# Interface replacements in a nanobody against a bacterial YCII-related domain-containing protein

Target, a YCII-related domain-containing protein: MYYLLFYDYVEDILERRTPYRAEHLALAQAAHERGELLMVGALAEPVDGAVFIFKTESPEPIEAFVHNDPYVRHGLVTAWRIRPWTVVIGG

Starting nanobody, numbered sequentially along the chain: QVQLVESGGGLVQAGGSLRLSCAASGFTFKILIMRWYRQAPGKEREWVAAISVSSGSTYYADSVKGRFTISRDNAKNTVYLQMNSLKPEDTAVYYCNVLAKTAEYRARTYWGQGTQVTVSA

Co-folded model of the target and the binder:
Amino acid sequence: MYYLLFYDYVEDILERRTPYRAEHLALAQAAHERGELLMVGALAEPVDGAVFIFKTESPEPIEAFVHNDPYVRHGLVTAWRIRPWTVVIGG
Amino acid sequence: QVQLVESGGGLVQAGGSLRLSCAASGFTFKILIMRWYRQAPGKEREWVAAISVSSGSTYYADSVKGRFTISRDNAKNTVYLQMNSLKPEDTAVYYCNVLAKTAEYRARTYWGQGTQVTVSA
Repeated sequence: MYYLLFYDYVEDILERRTPYRAEHLALAQAAHERGELLMVGALAEPVDGAVFIFKTESPEPIEAFVHNDPYVRHGLVTAWRIRPWTVVIGG
Repeated sequence: QVQLVESGGGLVQAGGSLRLSCAASGFTFKILIMRWYRQAPGKEREWVAAISVSSGSTYYADSVKGRFTISRDNAKNTVYLQMNSLKPEDTAVYYCNVLAKTAEYRARTYWGQGTQVTVSA
């Protein structure tokens, strides 16, 4: 099943993420290597959120990812949500 | 109907201690993380400490490590900040912040109103 994970970021994310970015990217890279996370990117102009594309059997591994993310732990993410996603093209 | 109410602020001399409390009420879904921030006059709000509700793990900004302790009381849904060895640089309004679920797979942050801490030389 495909899922989208959405993050909303604090206004000054580009400055404030610096001490946590290496751990955040390592978490995402590990999920990618397990075949769970297919793609992730920051929104641009402005950088105020991120979209993660997951392929998992349930939302639970995605919630675990969120729980372990230093961006979430340290309050850089002001809201998140997980939505099931019906892929029409590209899946 | 969600409320975060900070208390325990005040005036204290350098080297002294204060304990801040934040009582959370009106949350129908789980609180995931509880945090403290502070904002000194003329400065941006900065993160101070966090506690994960599920694991009990605690995290601190470098400027307060070894002096401040975050803890929580599950029964009262309350987070505390024990502040020891206070310095004039710790003078700020201290804000409670929580990350809480709003549905099974959604969460967002909430802010309290703040409590003033003033540390005199």

All structures and outcomes are computed, not measured.

## S to G at position 52, Y to F at 105, A to S at 107

The binder's S52 (CDR2) grazes target H67. In CDR3, Y105 lies against target P59, E63 and I82 and A107 against W80, with backbone hydrogen bonds to I82 and W80. For binding, these replacements are predicted to be very harmful. No reliable complex emerges, and their separate effects are unresolved.

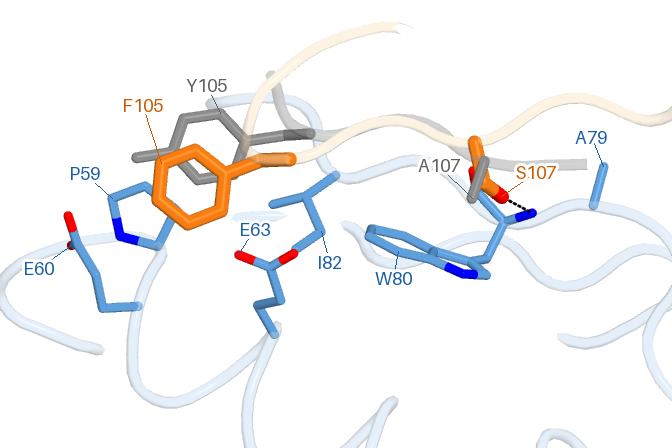
Positions 105 (Y to F) and 107 (A to S) near target P59, E63, W80 and I82, with old side chains gray, new ones orange and target residues blue. The close-ups each come from a single predicted structure, whose polar contacts are dashed; the text counts only contacts that most of the models share.

## S to T at position 52, K to D at 101, R to E at 106

Besides S52, this step alters two CDR3 residues: K101, salt-bridged to target E63, and R106, resting on target R81. Together the replacements severely hurt predicted binding. The placement is uncertain, but D101 would plausibly repel E63.

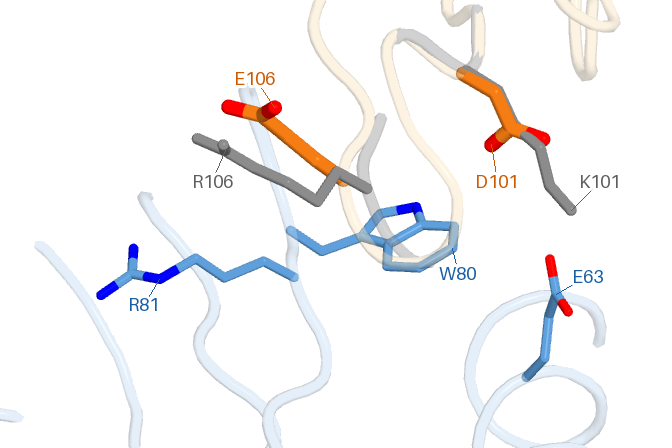
Positions 101 (K to D) and 106 (R to E), overlaid on the earlier pose near target E63 and R81.

## A to D at position 50, Y to M at 105, A to I at 107

A50 (CDR2) brushes target R73, while Y105 and A107 meet target I82 and W80. With these replacements, modelled affinity falls steeply. No dependable pose results; lost aromatic packing or crowding at W80 could contribute.

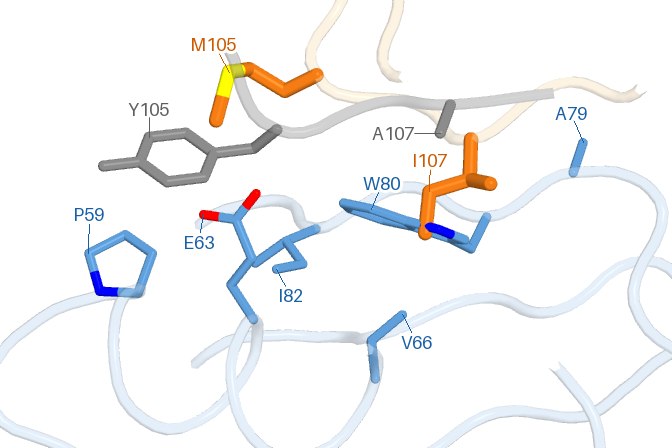
Positions 105 (Y to M) and 107 (A to I), overlaid on the earlier pose near target W80 and I82.

## A to S at position 107

A107 holds its methyl group against target W80. If we introduce serine alone, we see much looser predicted binding. The model finds no convincing complex, suggesting that this site tolerates even an added hydroxyl poorly.

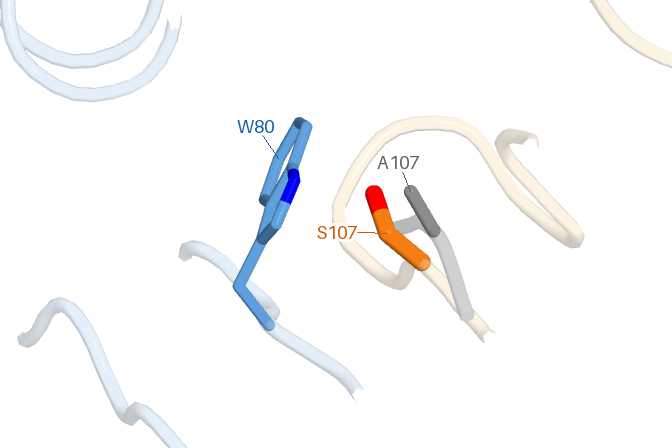
A to S at position 107, overlaid on the earlier pose beside target W80.

## Y to P at position 59, R to Y at 108, T to I at 109

Y59 (CDR2) rests on target R73. In CDR3, R108 touches target A79, and T109 hydrogen-bonds to the T78 backbone. The combination is predicted to be highly detrimental. No pose is trustworthy; proline may distort its strand, and isoleucine lacks threonine's bonding hydroxyl.

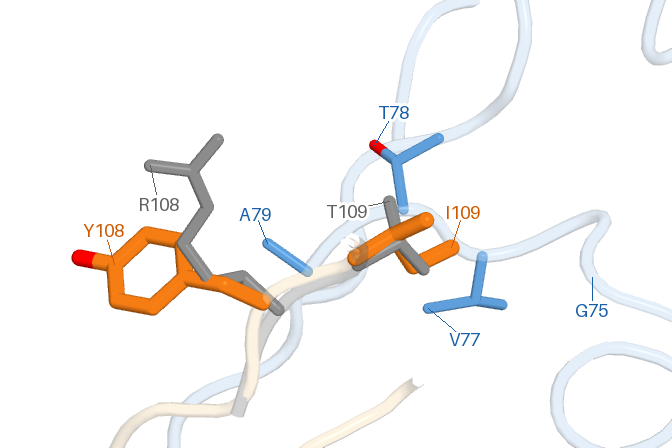
Positions 108 (R to Y) and 109 (T to I), overlaid on the earlier pose near target T78 and A79.

## Y to L at position 105, R to I at 106, A to M at 107

These binder residues run along target I82, R81 and W80, respectively. Replacing them greatly weakens computed binding. The complex is unresolved, though methionine may be too large where alanine fits.

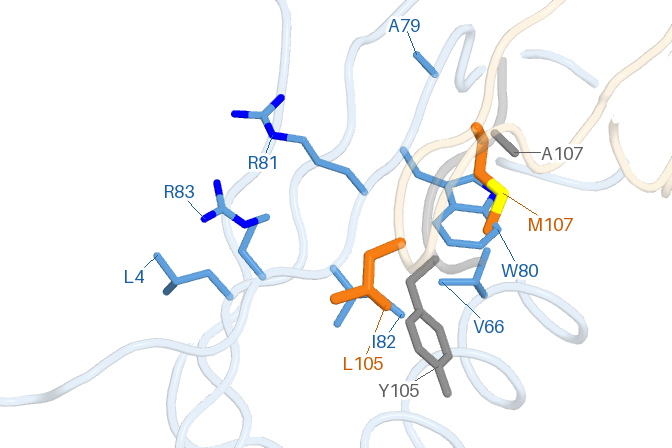
Positions 105 (Y to L) and 107 (A to M), overlaid on the earlier pose near target W80, R81 and I82.

## S to A at position 52, K to M at 101, A to N at 107

S52 skims target H67, K101 pairs with target E63, and A107 meets target W80. Where these replacements are made, predicted affinity drops sharply. No credible pose remains. Methionine cannot form the salt bridge, and asparagine may suit W80 poorly.

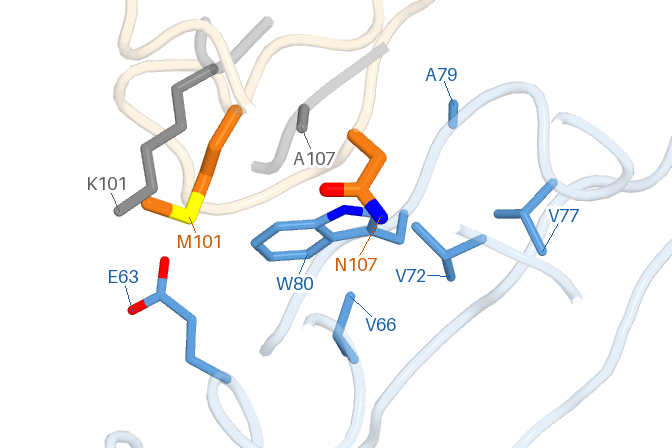
Positions 101 (K to M) and 107 (A to N), overlaid on the earlier pose near target E63 and W80.

## Y to F at position 59

The binder's Y59 lies against R73 in a target helix. With phenylalanine, we see tighter predicted binding, and this becomes the best design so far. F59 keeps the same contact, so the hydroxyl appears dispensable, although the contacts do not explain the gain.

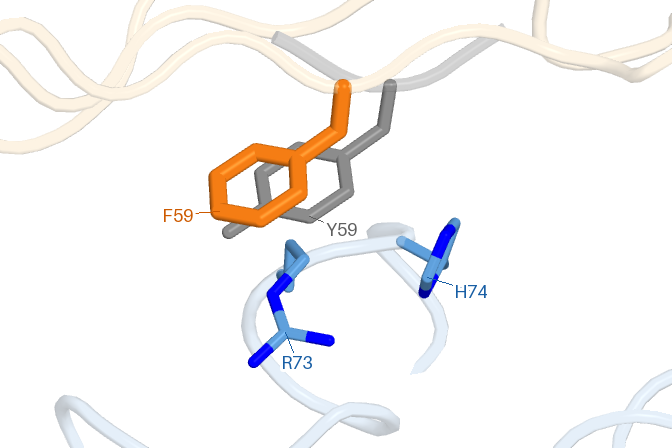
Y to F at position 59, beside target R73 and H74.

## R to S at position 35

R35 (CDR1) hydrogen-bonds to the backbone of target V72 and R73. For binding, serine is predicted to be harmful. S35 makes no lasting contact, probably because it is too short. Elsewhere, the binder's Y105 gains a hydrogen bond to target E60 and its E44 is no longer near the like-charged target D12, but these shifts evidently do not compensate.

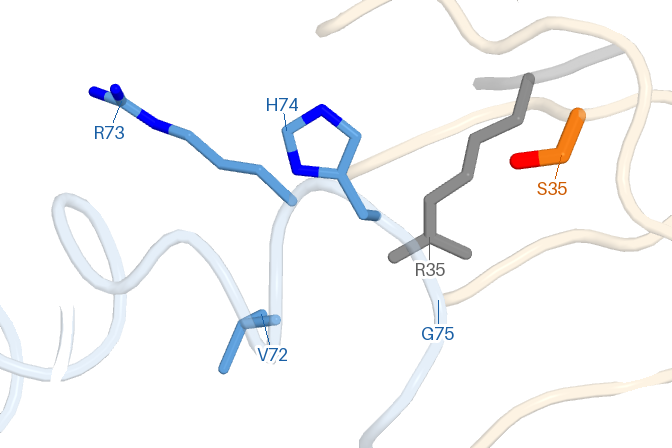
R to S at position 35, near target V72 and R73.

## R to G at position 35, L to D at 99, K to Q at 101

R35 bonds to the target backbone, L99 (CDR3) grazes target V72 and W80, and K101 pairs with target E63. This set badly hurts modelled binding. No reliable pose is found, possibly because it strips both basic side chains and puts a charge beside nonpolar residues.

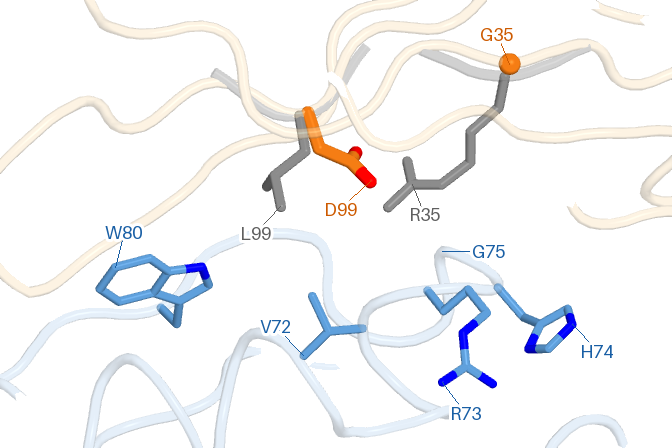
Positions 35 (R to G) and 99 (L to D), overlaid on the earlier pose near target V72, R73 and W80.

## I to E at position 33, S to I at 52, F to Y at 59

I33 (CDR1) sits against target V72, S52 near target H67, and F59 against target R73. With these replacements, expected affinity plunges. The pose is uncertain; glutamate is probably a poor partner for valine, and tyrosine reverses an earlier gain.

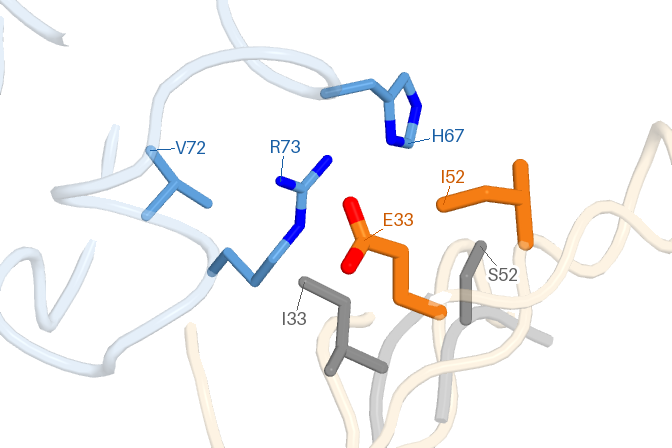
Positions 33 (I to E) and 52 (S to I), near target H67, V72 and R73.

## F to R at position 29, S to D at 55, R to E at 106

F29 (CDR1) and S55 (CDR2) have no stable target contact, while R106 lies against the like-charged target R81. If we introduce these replacements, predicted binding tightens, and all are carried forward. R29 stays out of contact, D55 hydrogen-bonds to target H67, and E106 still rests on R81. The new bond and relieved repulsion may both help. The earlier setback involving E106 therefore probably reflects its companion replacements.

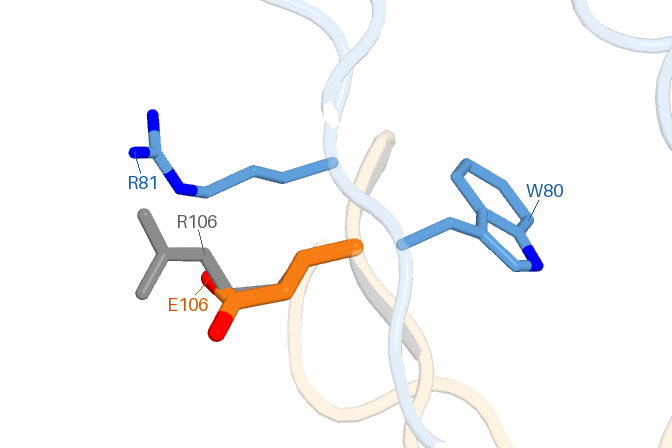
R to E at position 106, beside target W80 and R81.

## R to Y at position 29, L to P at 32, S to I at 52

R29 makes no regular contact, L32 (CDR1) leans on target W80, and S52 brushes target H67. For binding, the combination is predicted to be unfavorable. Y29 remains unengaged, P32 meets target H67 instead of W80, and I52 reaches target R73. Losing leucine's contact with tryptophan may outweigh the new packing.

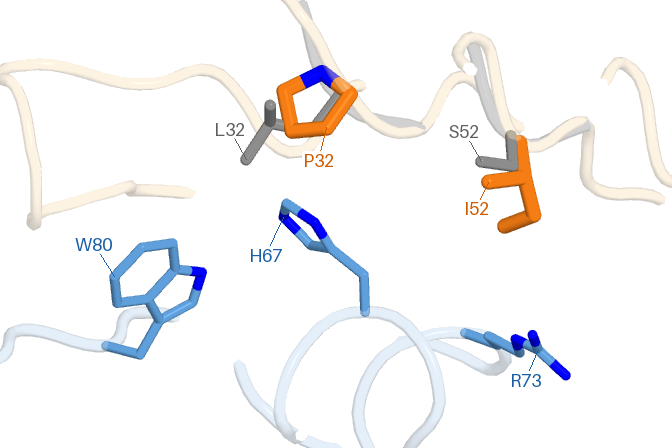
Positions 32 (L to P) and 52 (S to I), near target H67, R73 and W80.

## K to R at position 30, F to I at 59, T to V at 102

K30 (CDR1) and T102 (CDR3) lack persistent target contacts, and F59 rests on target R73. These replacements help predicted binding and give the best design so far. R30 and V102 remain unengaged, while I59 touches both R73 and H74 of the target. Its branched side chain may fit better, although this step does not isolate it.

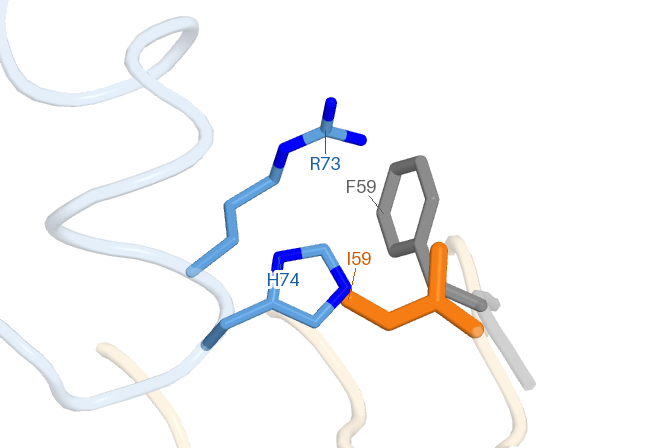
F to I at position 59, beside target R73 and H74.

## L to F at position 99, E to D at 104, R to M at 108

In CDR3, L99 lightly touches target V72, T78 and W80, E104 grazes target E63, and R108 skims target T78 and A79. Where these replacements are made, computed affinity slips. F99 packs against target V72, A79 and W80, while D104 and M108 remain marginal. The binder's framework Y37 loses its hydrogen bond to the target H74 backbone, so the larger ring may shift the interface.

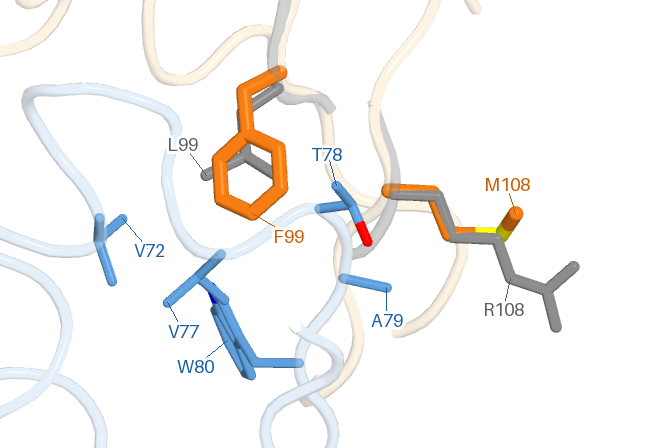
Positions 99 (L to F) and 108 (R to M), near target V72, T78, A79 and W80.

## A to S at position 107

In the best design so far, A107 still packs against target W80 and shares a backbone hydrogen bond with it. If we introduce serine here, we see far looser predicted binding. S107 retains both interactions, so the contacts do not explain the loss. Burying a polar hydroxyl beside tryptophan may be costly.

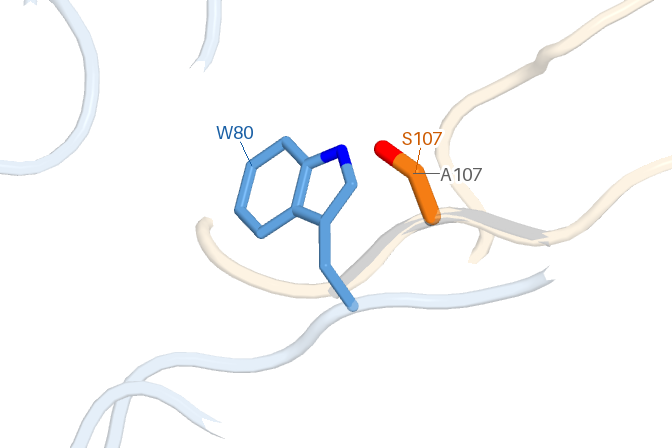
A to S at position 107, beside target W80.

## The final design and what the target favors

The best design overall carries R29, R30, D55, I59, V102 and E106. It has a confidently modelled interface and is predicted to bind far better than the start.

Final sequence: QVQLVESGGGLVQAGGSLRLSCAASGFTRRILIMRWYRQAPGKEREWVAAISVSDGSTIYADSVKGRFTISRDNAKNTVYLQMNSLKPEDTAVYYCNVLAKVAEYEARTYWGQGTQVTVSA

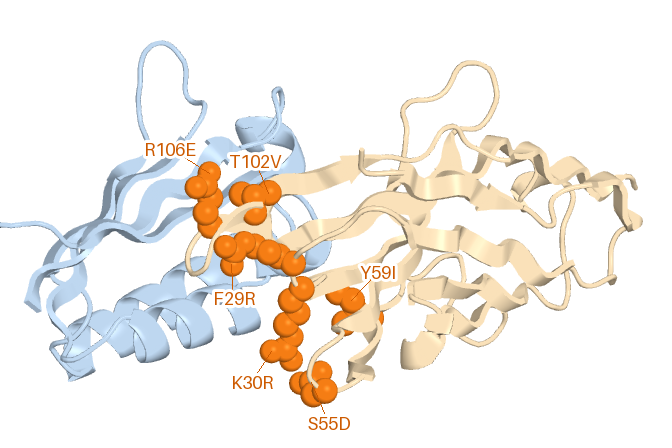
The final complex, with the target pale blue, the binder pale orange and the changed side chains as orange spheres.

The predictions favor a CDR3 paired with the target strand through backbone hydrogen bonds from the binder's Y105, A107 and T109. Position 107 prefers small, nonpolar alanine against target W80. Every variant lacking aromatic Y105, hydroxyl-bearing T109 or positive K101 fares poorly, although none is replaced alone.

Around target V72 to H74, the predictions favor the binder's long, hydrogen-bonding R35 and a hydrophobic residue at 59, supported by I33, Y37 and W47. The binder's L32 adds packing on target W80, and its E44 forms a salt bridge with target R16. Acidic D55 and E106, gained together, appear to suit target H67 and R81.

The predictions discourage shortening the binder's R35, adding polarity or bulk at 107 and, less certainly, enlarging L99 or placing like charges opposite target E63 and R81.